# Side-chain changes in a minibinder against a CheW-like domain

The target was a bacterial CheW-like domain-containing protein.

Target sequence: MTKTTQLCTFFLDNLFLGIEVENVQEILRHQEMTRVPLAPPVVAGLINLRGQIVTAIDLRRRLELKPRAYDPLPINIIVRTPDETVSLLVDEIGDVLDVSDDDFERPPDTYRGGVRELIQGSYKLPNRLLLFLDVDKVVDFTVMD

Starting binder sequence: EPDLDRVFRRLARGRLSNEEAVEVLEELIEENEDDPELKDGFEALLEVFKEAAEEQKRDRRRRR

Folding the sequences together gives this model.
Amino acid sequence: MTKTTQLCTFFLDNLFLGIEVENVQEILRHQEMTRVPLAPPVVAGLINLRGQIVTAIDLRRRLELKPRAYDPLPINIIVRTPDETVSLLVDEIGDVLDVSDDDFERPPDTYRGGVRELIQGSYKLPNRLLLFLDVDKVVDFTVMD
Amino acid sequence: EPDLDRVFRRLARGRLSNEEAVEVLEELIEENEDDPELKDGFEALLEVFKEAAEEQKRDRRRRR
Repeated sequence: MTKTTQLCTFFLDNLFLGIEVENVQEILRHQEMTRVPLAPPVVAGLINLRGQIVTAIDLRRRLELKPRAYDPLPINIIVRTPDETVSLLVDEIGDVLDVSDDDFERPPDTYRGGVRELIQGSYKLPNRLLLFLDVDKVVDFTVMD
Repeated sequence: EPDLDRVFRRLARGRLSNEEAVEVLEELIEENEDDPELKDGFEALLEVFKEAAEEQKRDRRRRR
């Protein structure tokens, strides 16, 4: 029996990525953020969502990609993990897609660094590769000297 | 120099109520009175958590 997974997709630089829809609380355009003093650069700030304080993560920095241009402002994907709710800052939202385990592959050897470490693998689609982001690893960071 | 893990862990990892975060921030502001930039940063956060706490109070009052 072929299992399928529903992914919320999005873009970062030239990458096409997805996370499981079931973990997405909501998607919001620009939100005011408050910087956390001395937080690692991947922490863009804190967001107050109707009394819920959420940490905003700069995914470009977390994946070791080029910094975003100042404009346009990022989109917030609010994601629930077992330990916390976070905002993932992305460039652009894609469609929700159903993907099949039959199309799943281990991370390609061509990826290095942050991208390779933070994806679970990829789904091969007709005209592109969809990278399956590992949200638990994304939120698992510390400040290093 | 403040411990970044302590600040991040106490404020951002979902372990404190908004009221508890206010208390932590008041302590951090006092501990860092001699660093105006750090103090200003924590004061900005303090206002965020105070507003979040007030929003939660308003939500409770709207219940019948």

All structures and outcomes here were predicted rather than measured, and real binding may differ.

## 1. V48N

Binder Val48, in helix 3, rested against target Thr34. Changing it to asparagine gave a predicted loss, so the starting binder remained the parent sequence. The new amide hydrogen-bonded to Thr34, but probably did not repay the cost of shedding water and giving up nonpolar packing.

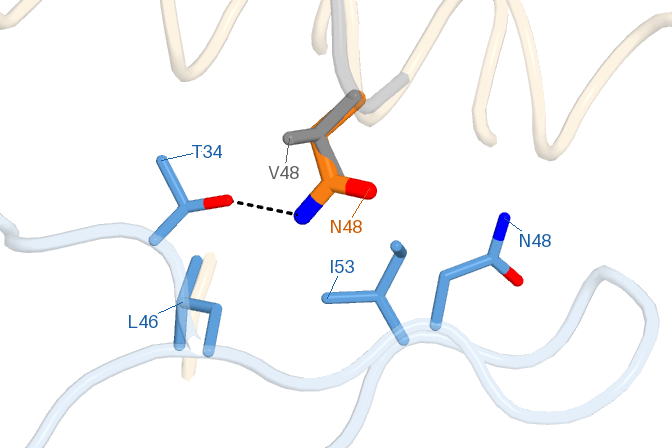
V48N near target Thr34, Leu46, Asn48 and Ile53, with the old side chain gray, the new one orange and target residues blue. In every panel, a dashed line is a polar contact in that particular model; the text goes by what most predictions agree on, which may be fewer bonds.

## 2. E55T

Further along helix 3, Glu55 lay against target Arg50 and hydrogen-bonded to Asn48 and the Gly51 backbone. Threonine made little predicted difference and was not kept. It touched Arg50 and Gly51 without those hydrogen bonds, suggesting that they were dispensable.

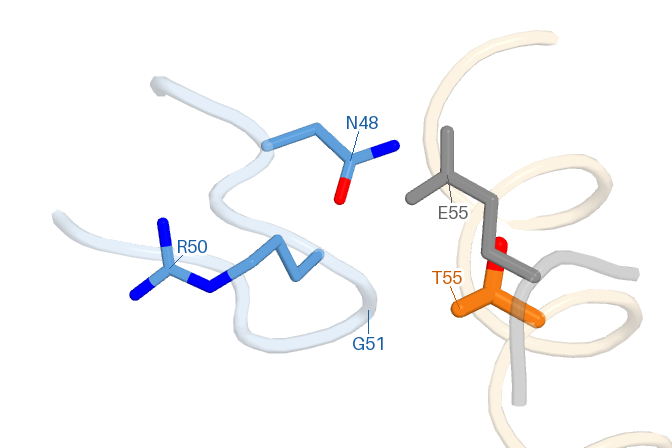
E55T with target Asn48, Arg50 and Gly51.

## 3. F8D

Phe8, in binder helix 1, contacted target Val43 and Phe141. Aspartate brought a predicted loss and was discarded. It reached target Leu38 instead of either former partner, and a short, charged side chain presumably suited this hydrophobic surface poorly.

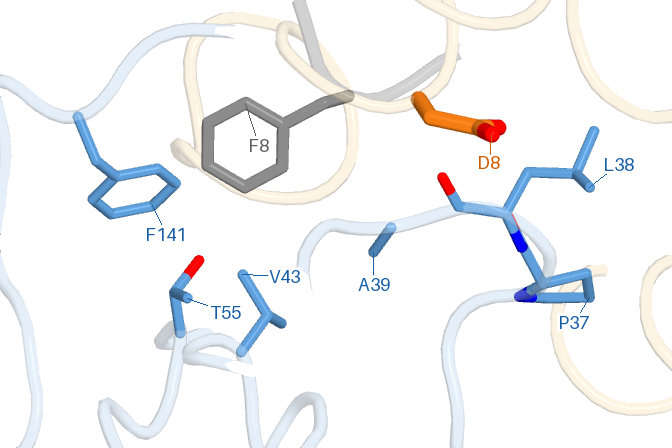
F8D with target residues including Leu38, Val43 and Phe141.

## 4. E51D

Glu51, in helix 3, only grazed target Asn48. Shortening it to aspartate left the prediction about level, and the parent sequence stood. The contact stayed marginal and the charge was conserved, which may explain the indifference.

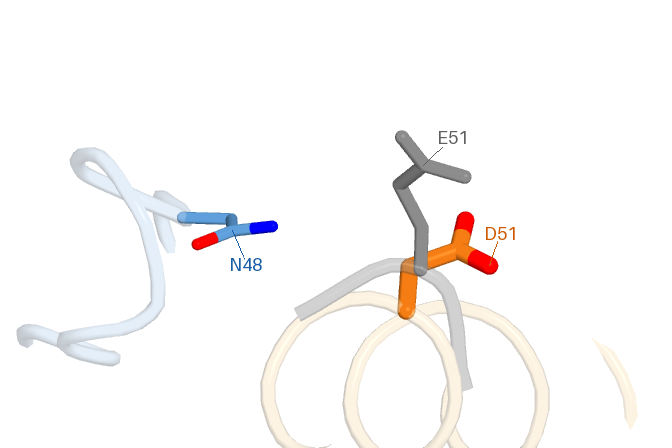
E51D beside target Asn48.

## 5. L4S+A52L

Leu4 in helix 1 touched target Leu38, while Ala52 in helix 3 sat against target Gly51 and Ile53. Substituting serine and leucine, respectively, caused a large predicted loss, and both were dropped. The binder could no longer be placed reliably on the target. Lost packing at position 4 or crowding at 52 could have been responsible.

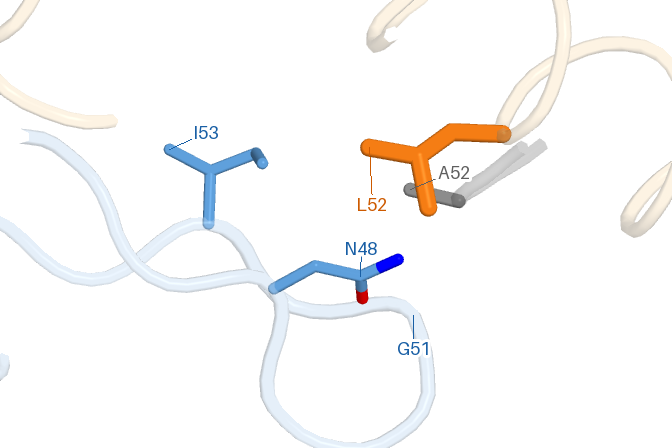
A52L with target Asn48, Gly51 and Ile53.

## 6. A12I

Ala12, in helix 1, made a backbone hydrogen bond to target Thr55. Isoleucine produced a large predicted gain, and this design became the parent sequence.

In place of that bond, Ile12 nestled among target Val36, Ala39, Val43 and Phe141, probably filling a hydrophobic hollow that a methyl group left open. Nearby contacts shifted too. Binder Phe8 left target Val43 and gained Thr142 and Val143, while binder Val7 replaced Leu4 against target Leu38.

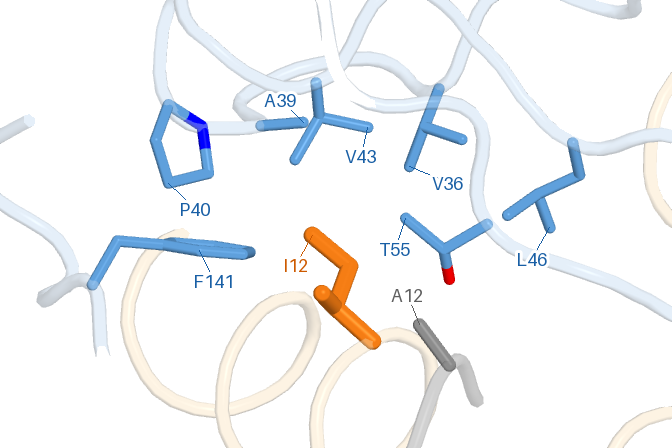
A12I with target residues including Val36, Ala39, Val43 and Phe141.

## 7. D5R

Asp5, in helix 1, had no persistent contact with the target. Reversing its charge with arginine led to a predicted loss, so aspartate stayed. Arg5 also found no steady partner. Binder Ile12 gained target Leu46, but binder Leu4 and Phe8 lost target Val143, and Val7 lost target Leu38. The effect may have been indirect, through the seating of helix 1.

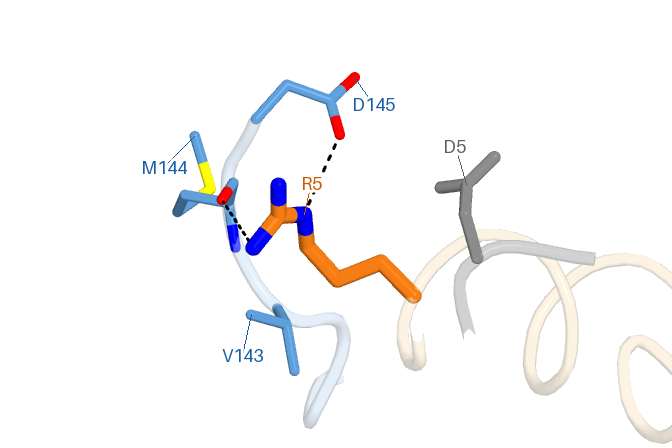
D5R with target Val143, Met144 and Asp145.

## 8. E55P

Binder Glu55 lay against target Arg50 and Gly51, hydrogen-bonding to Asn48 and the Gly51 backbone. A predicted loss followed its change to proline, which was rejected. Pro55 held no steady contact, and neighboring Gln56 lost its packing and hydrogen bond with target Gly51. Since threonine had been tolerated, distortion of the helix was a likelier cause than removal of the carboxylate.

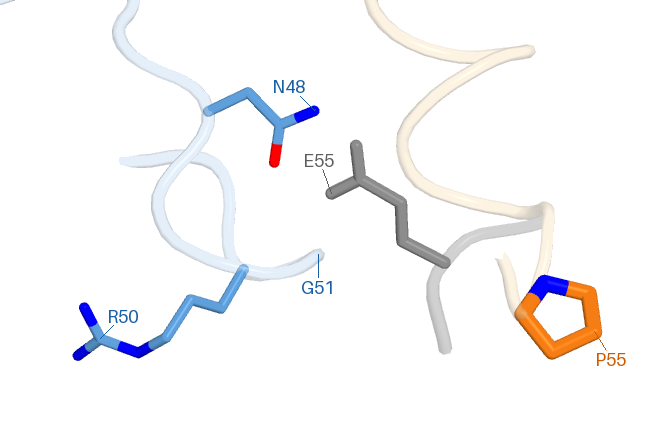
E55P near target Asn48, Arg50 and Gly51.

## 9. L38F

The binder's Leu38, in helix 3, met the target's own Leu38. With phenylalanine the predicted loss was large, and the parent sequence was retained. The ring kept the same partner, but helix 1 suffered: Leu4, Val7 and Phe8 lost target Val143, Leu38 and Phe141, respectively, although Ile12 gained a backbone hydrogen bond to target Thr55. The extra bulk may have kept the two helices from settling onto the target together.

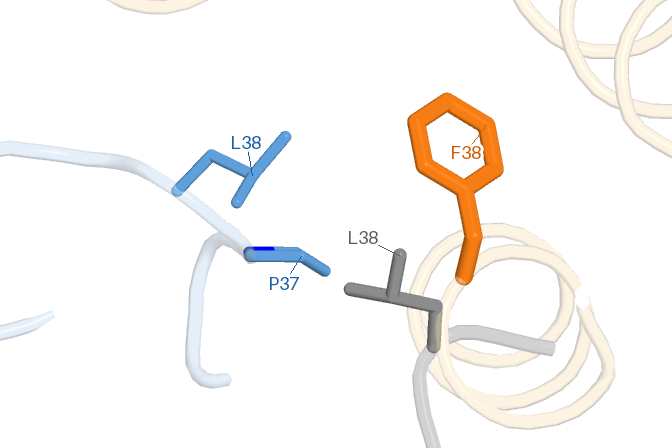
Binder L38F with target Pro37 and Leu38.

## 10. L38F+V48I

This design paired the same change at binder Leu38, opposite target Leu38, with isoleucine in place of Val48, which touched target Thr34. It showed a large predicted loss and was set aside. Ile48 reached target Asn48 and Ile53 as well as Thr34, yet helix 1 lost the same contacts as with L38F alone. Phenylalanine was therefore the likely liability.

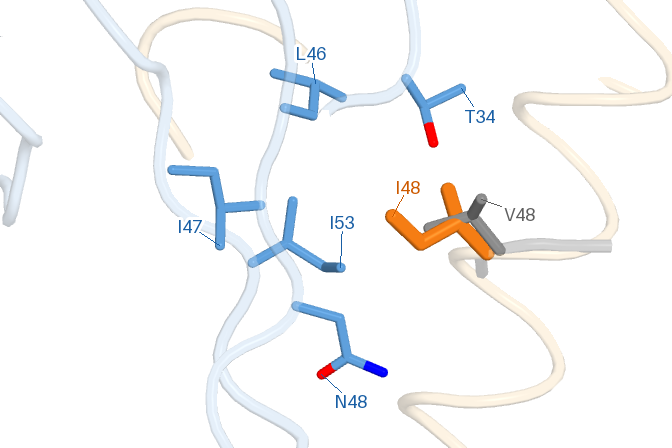
V48I with target residues including Thr34, Asn48 and Ile53.

## 11. I12N+A44S

Binder Ile12 contacted target Val36, Ala39, Val43 and Phe141, whereas Ala44, in helix 3, only brushed target Thr34. Asparagine and serine at these positions gave a large predicted loss, and neither was kept. Ser44 remained peripheral, but Asn12 had no lasting contact, and binder Phe8 and Arg15 lost links to target Thr142 and Asp83, respectively. Emptying the hydrophobic hollow was the most plausible cause, though neither change was tried alone.

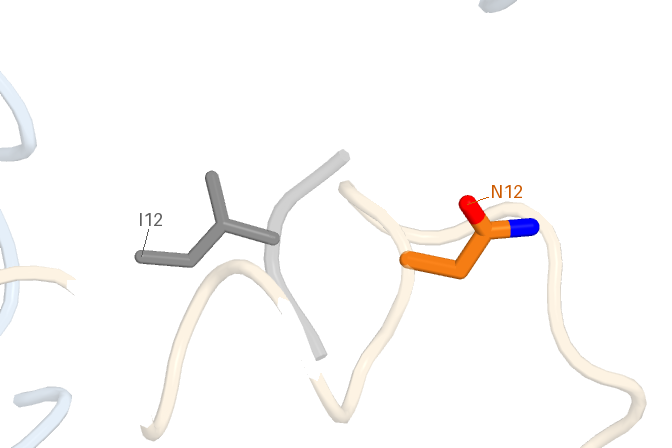
I12N, with the old binder laid onto the new pose and no target residues drawn.

## 12. R15K+P36R

Arg15, in a binder loop, touched target Asp83 and hydrogen-bonded to its backbone; Pro36, in helix 3, had no regular target partner. Changing them to lysine and arginine was roughly neutral in the prediction, and the parent sequence stood. Lys15 only skimmed Asp83 and Arg36 remained unengaged, so the loop's hydrogen bond seemed to matter little.

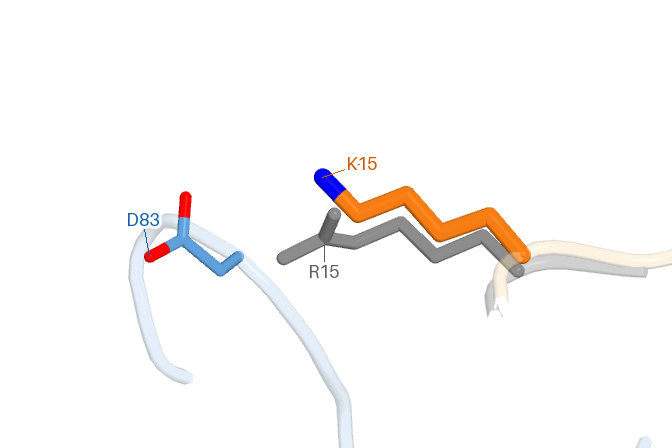
R15K beside target Asp83.

## 13. F8Y+F49I

Binder Phe8 lay against target Pro40, Phe141, Thr142 and Val143, and Phe49, in helix 3, against target Leu46 and Ile53. Tyrosine and isoleucine yielded no clear predicted gain or loss and were not adopted.

Tyr8 moved to target Pro37 and hydrogen-bonded to its backbone, while Ile49 kept only Ile53. Helix 1 gave up other packing, although Ile12 gained a backbone hydrogen bond to target Thr55. The new polar contacts may have offset the lost nonpolar ones.

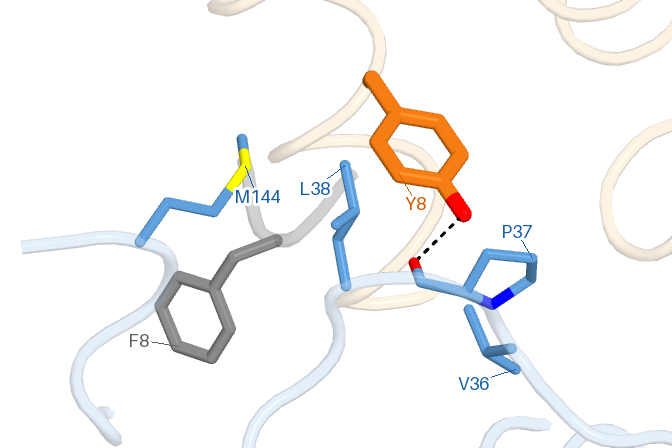
F8Y with target Val36, Pro37, Leu38 and Met144, the old binder laid onto the new pose.

## 14. A52H

The methyl group of binder Ala52 faced target Gly51 and Ile53. Histidine incurred a large predicted loss and was discarded. It kept both partners and even hydrogen-bonded to the Gly51 backbone, but binder Asn18 lost its own bond there. Binder Glu55 and Ile12 also parted from target Arg50 and Phe141, respectively. The site probably had too little room for a ring, consistent with the design containing A52L.

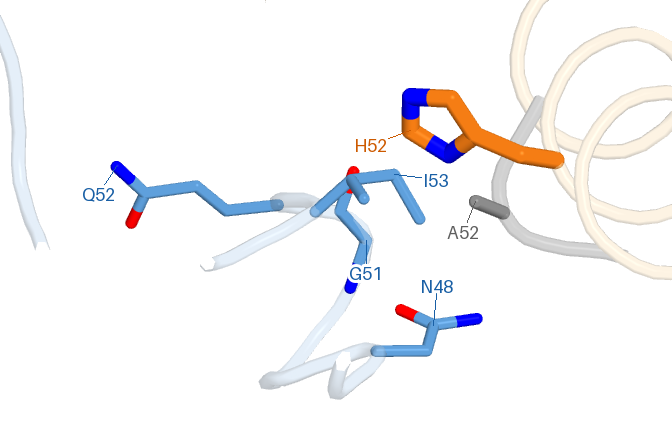
A52H with target Asn48, Gly51, Gln52 and Ile53.

## 15. D3T+V48L

Asp3, in helix 1, scarcely reached target Leu38, and binder Val48 rested on target Thr34. Threonine and leucine together delivered a predicted gain, and both entered the parent sequence.

Binder Thr3 and Leu4 now leaned on target Leu38 as Val7 withdrew, and binder Leu48 exchanged Thr34 for target Leu46 and Ile53. Leucine's longer reach and preference for helices plausibly helped, as might threonine's methyl group, but their contributions could not be separated.

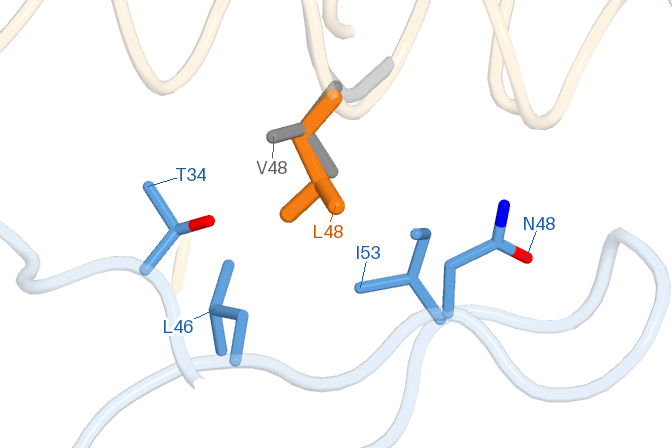
V48L with target Thr34, Leu46, Asn48 and Ile53.

## 16. V7T+D59N

Val7, in helix 1, made glancing contact with target Val36 and Pro37, as did Asp59, in helix 3, with target Arg50. Introducing threonine and asparagine resulted in a predicted loss, and neither was carried forward. Asn59 hydrogen-bonded to the Arg50 backbone, while Thr7 had no steady partner. Binder Phe8 gained target Val36 and Leu38, but binder Thr3 and Leu4 lost their packing, suggesting that the start of helix 1 had loosened.

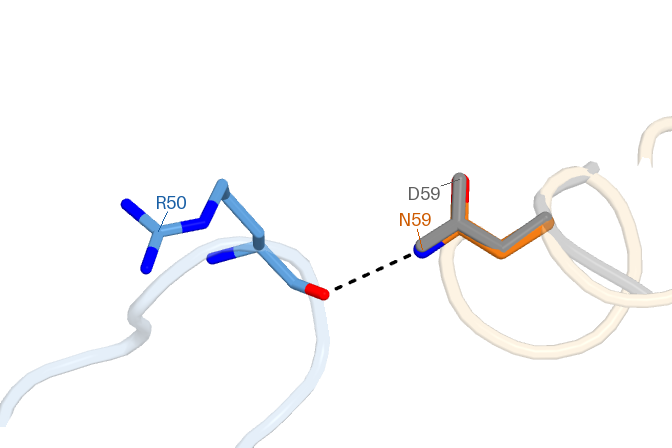
D59N beside target Arg50.

## The resulting design and what the target favors

The best design was D3T+A12I+V48L, a large predicted gain over the start, with a confidently modelled interface.

Final binder sequence: EPTLDRVFRRLIRGRLSNEEAVEVLEELIEENEDDPELKDGFEALLELFKEAAEEQKRDRRRRR

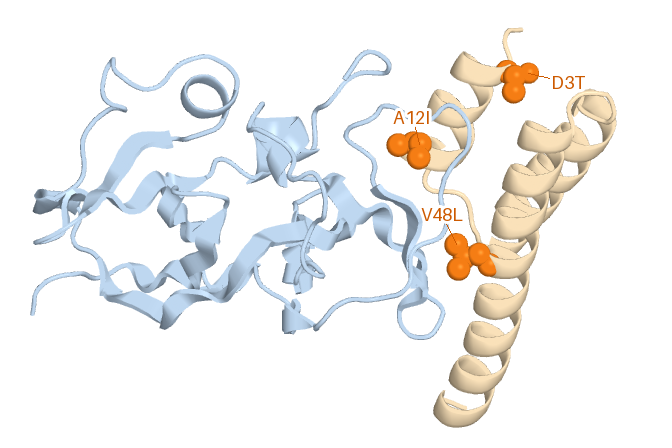
The final complex, with the target pale blue, the binder pale orange and side chains that differ from the start as orange spheres.

The predictions favor hydrophobic side chains sized to their sites. In binder helix 1, the clearest preference is isoleucine at 12, against target Val36, Val43 and Phe141, supported by an aromatic residue at 8 and by Thr3 and Leu4 on target Leu38. In helix 3, Phe42, Leu45, Leu48 and Phe49 cover the target surface formed by Thr34, Val36, Pro37, Leu46 and Ile53, although positions 42 and 45 were never varied. Binder position 38 favors leucine over phenylalanine, and 52 favors a small residue such as alanine.

Polar contacts border this core. Binder Arg13 forms a salt bridge with target Glu84, and binder Asn18 and Gln56 hydrogen-bond to the target's Gly51 backbone, though their importance went untested. The hydrogen bonds from binder positions 15 and 55 appear replaceable.

The predictions argue against small polar or charged residues at binder positions 8, 48 and probably 12, extra bulk at 38 or 52, arginine at 5 and proline at 55. They also favor keeping helix 1 closely seated, since a new hydrogen bond seldom appeared to make up for disturbed packing.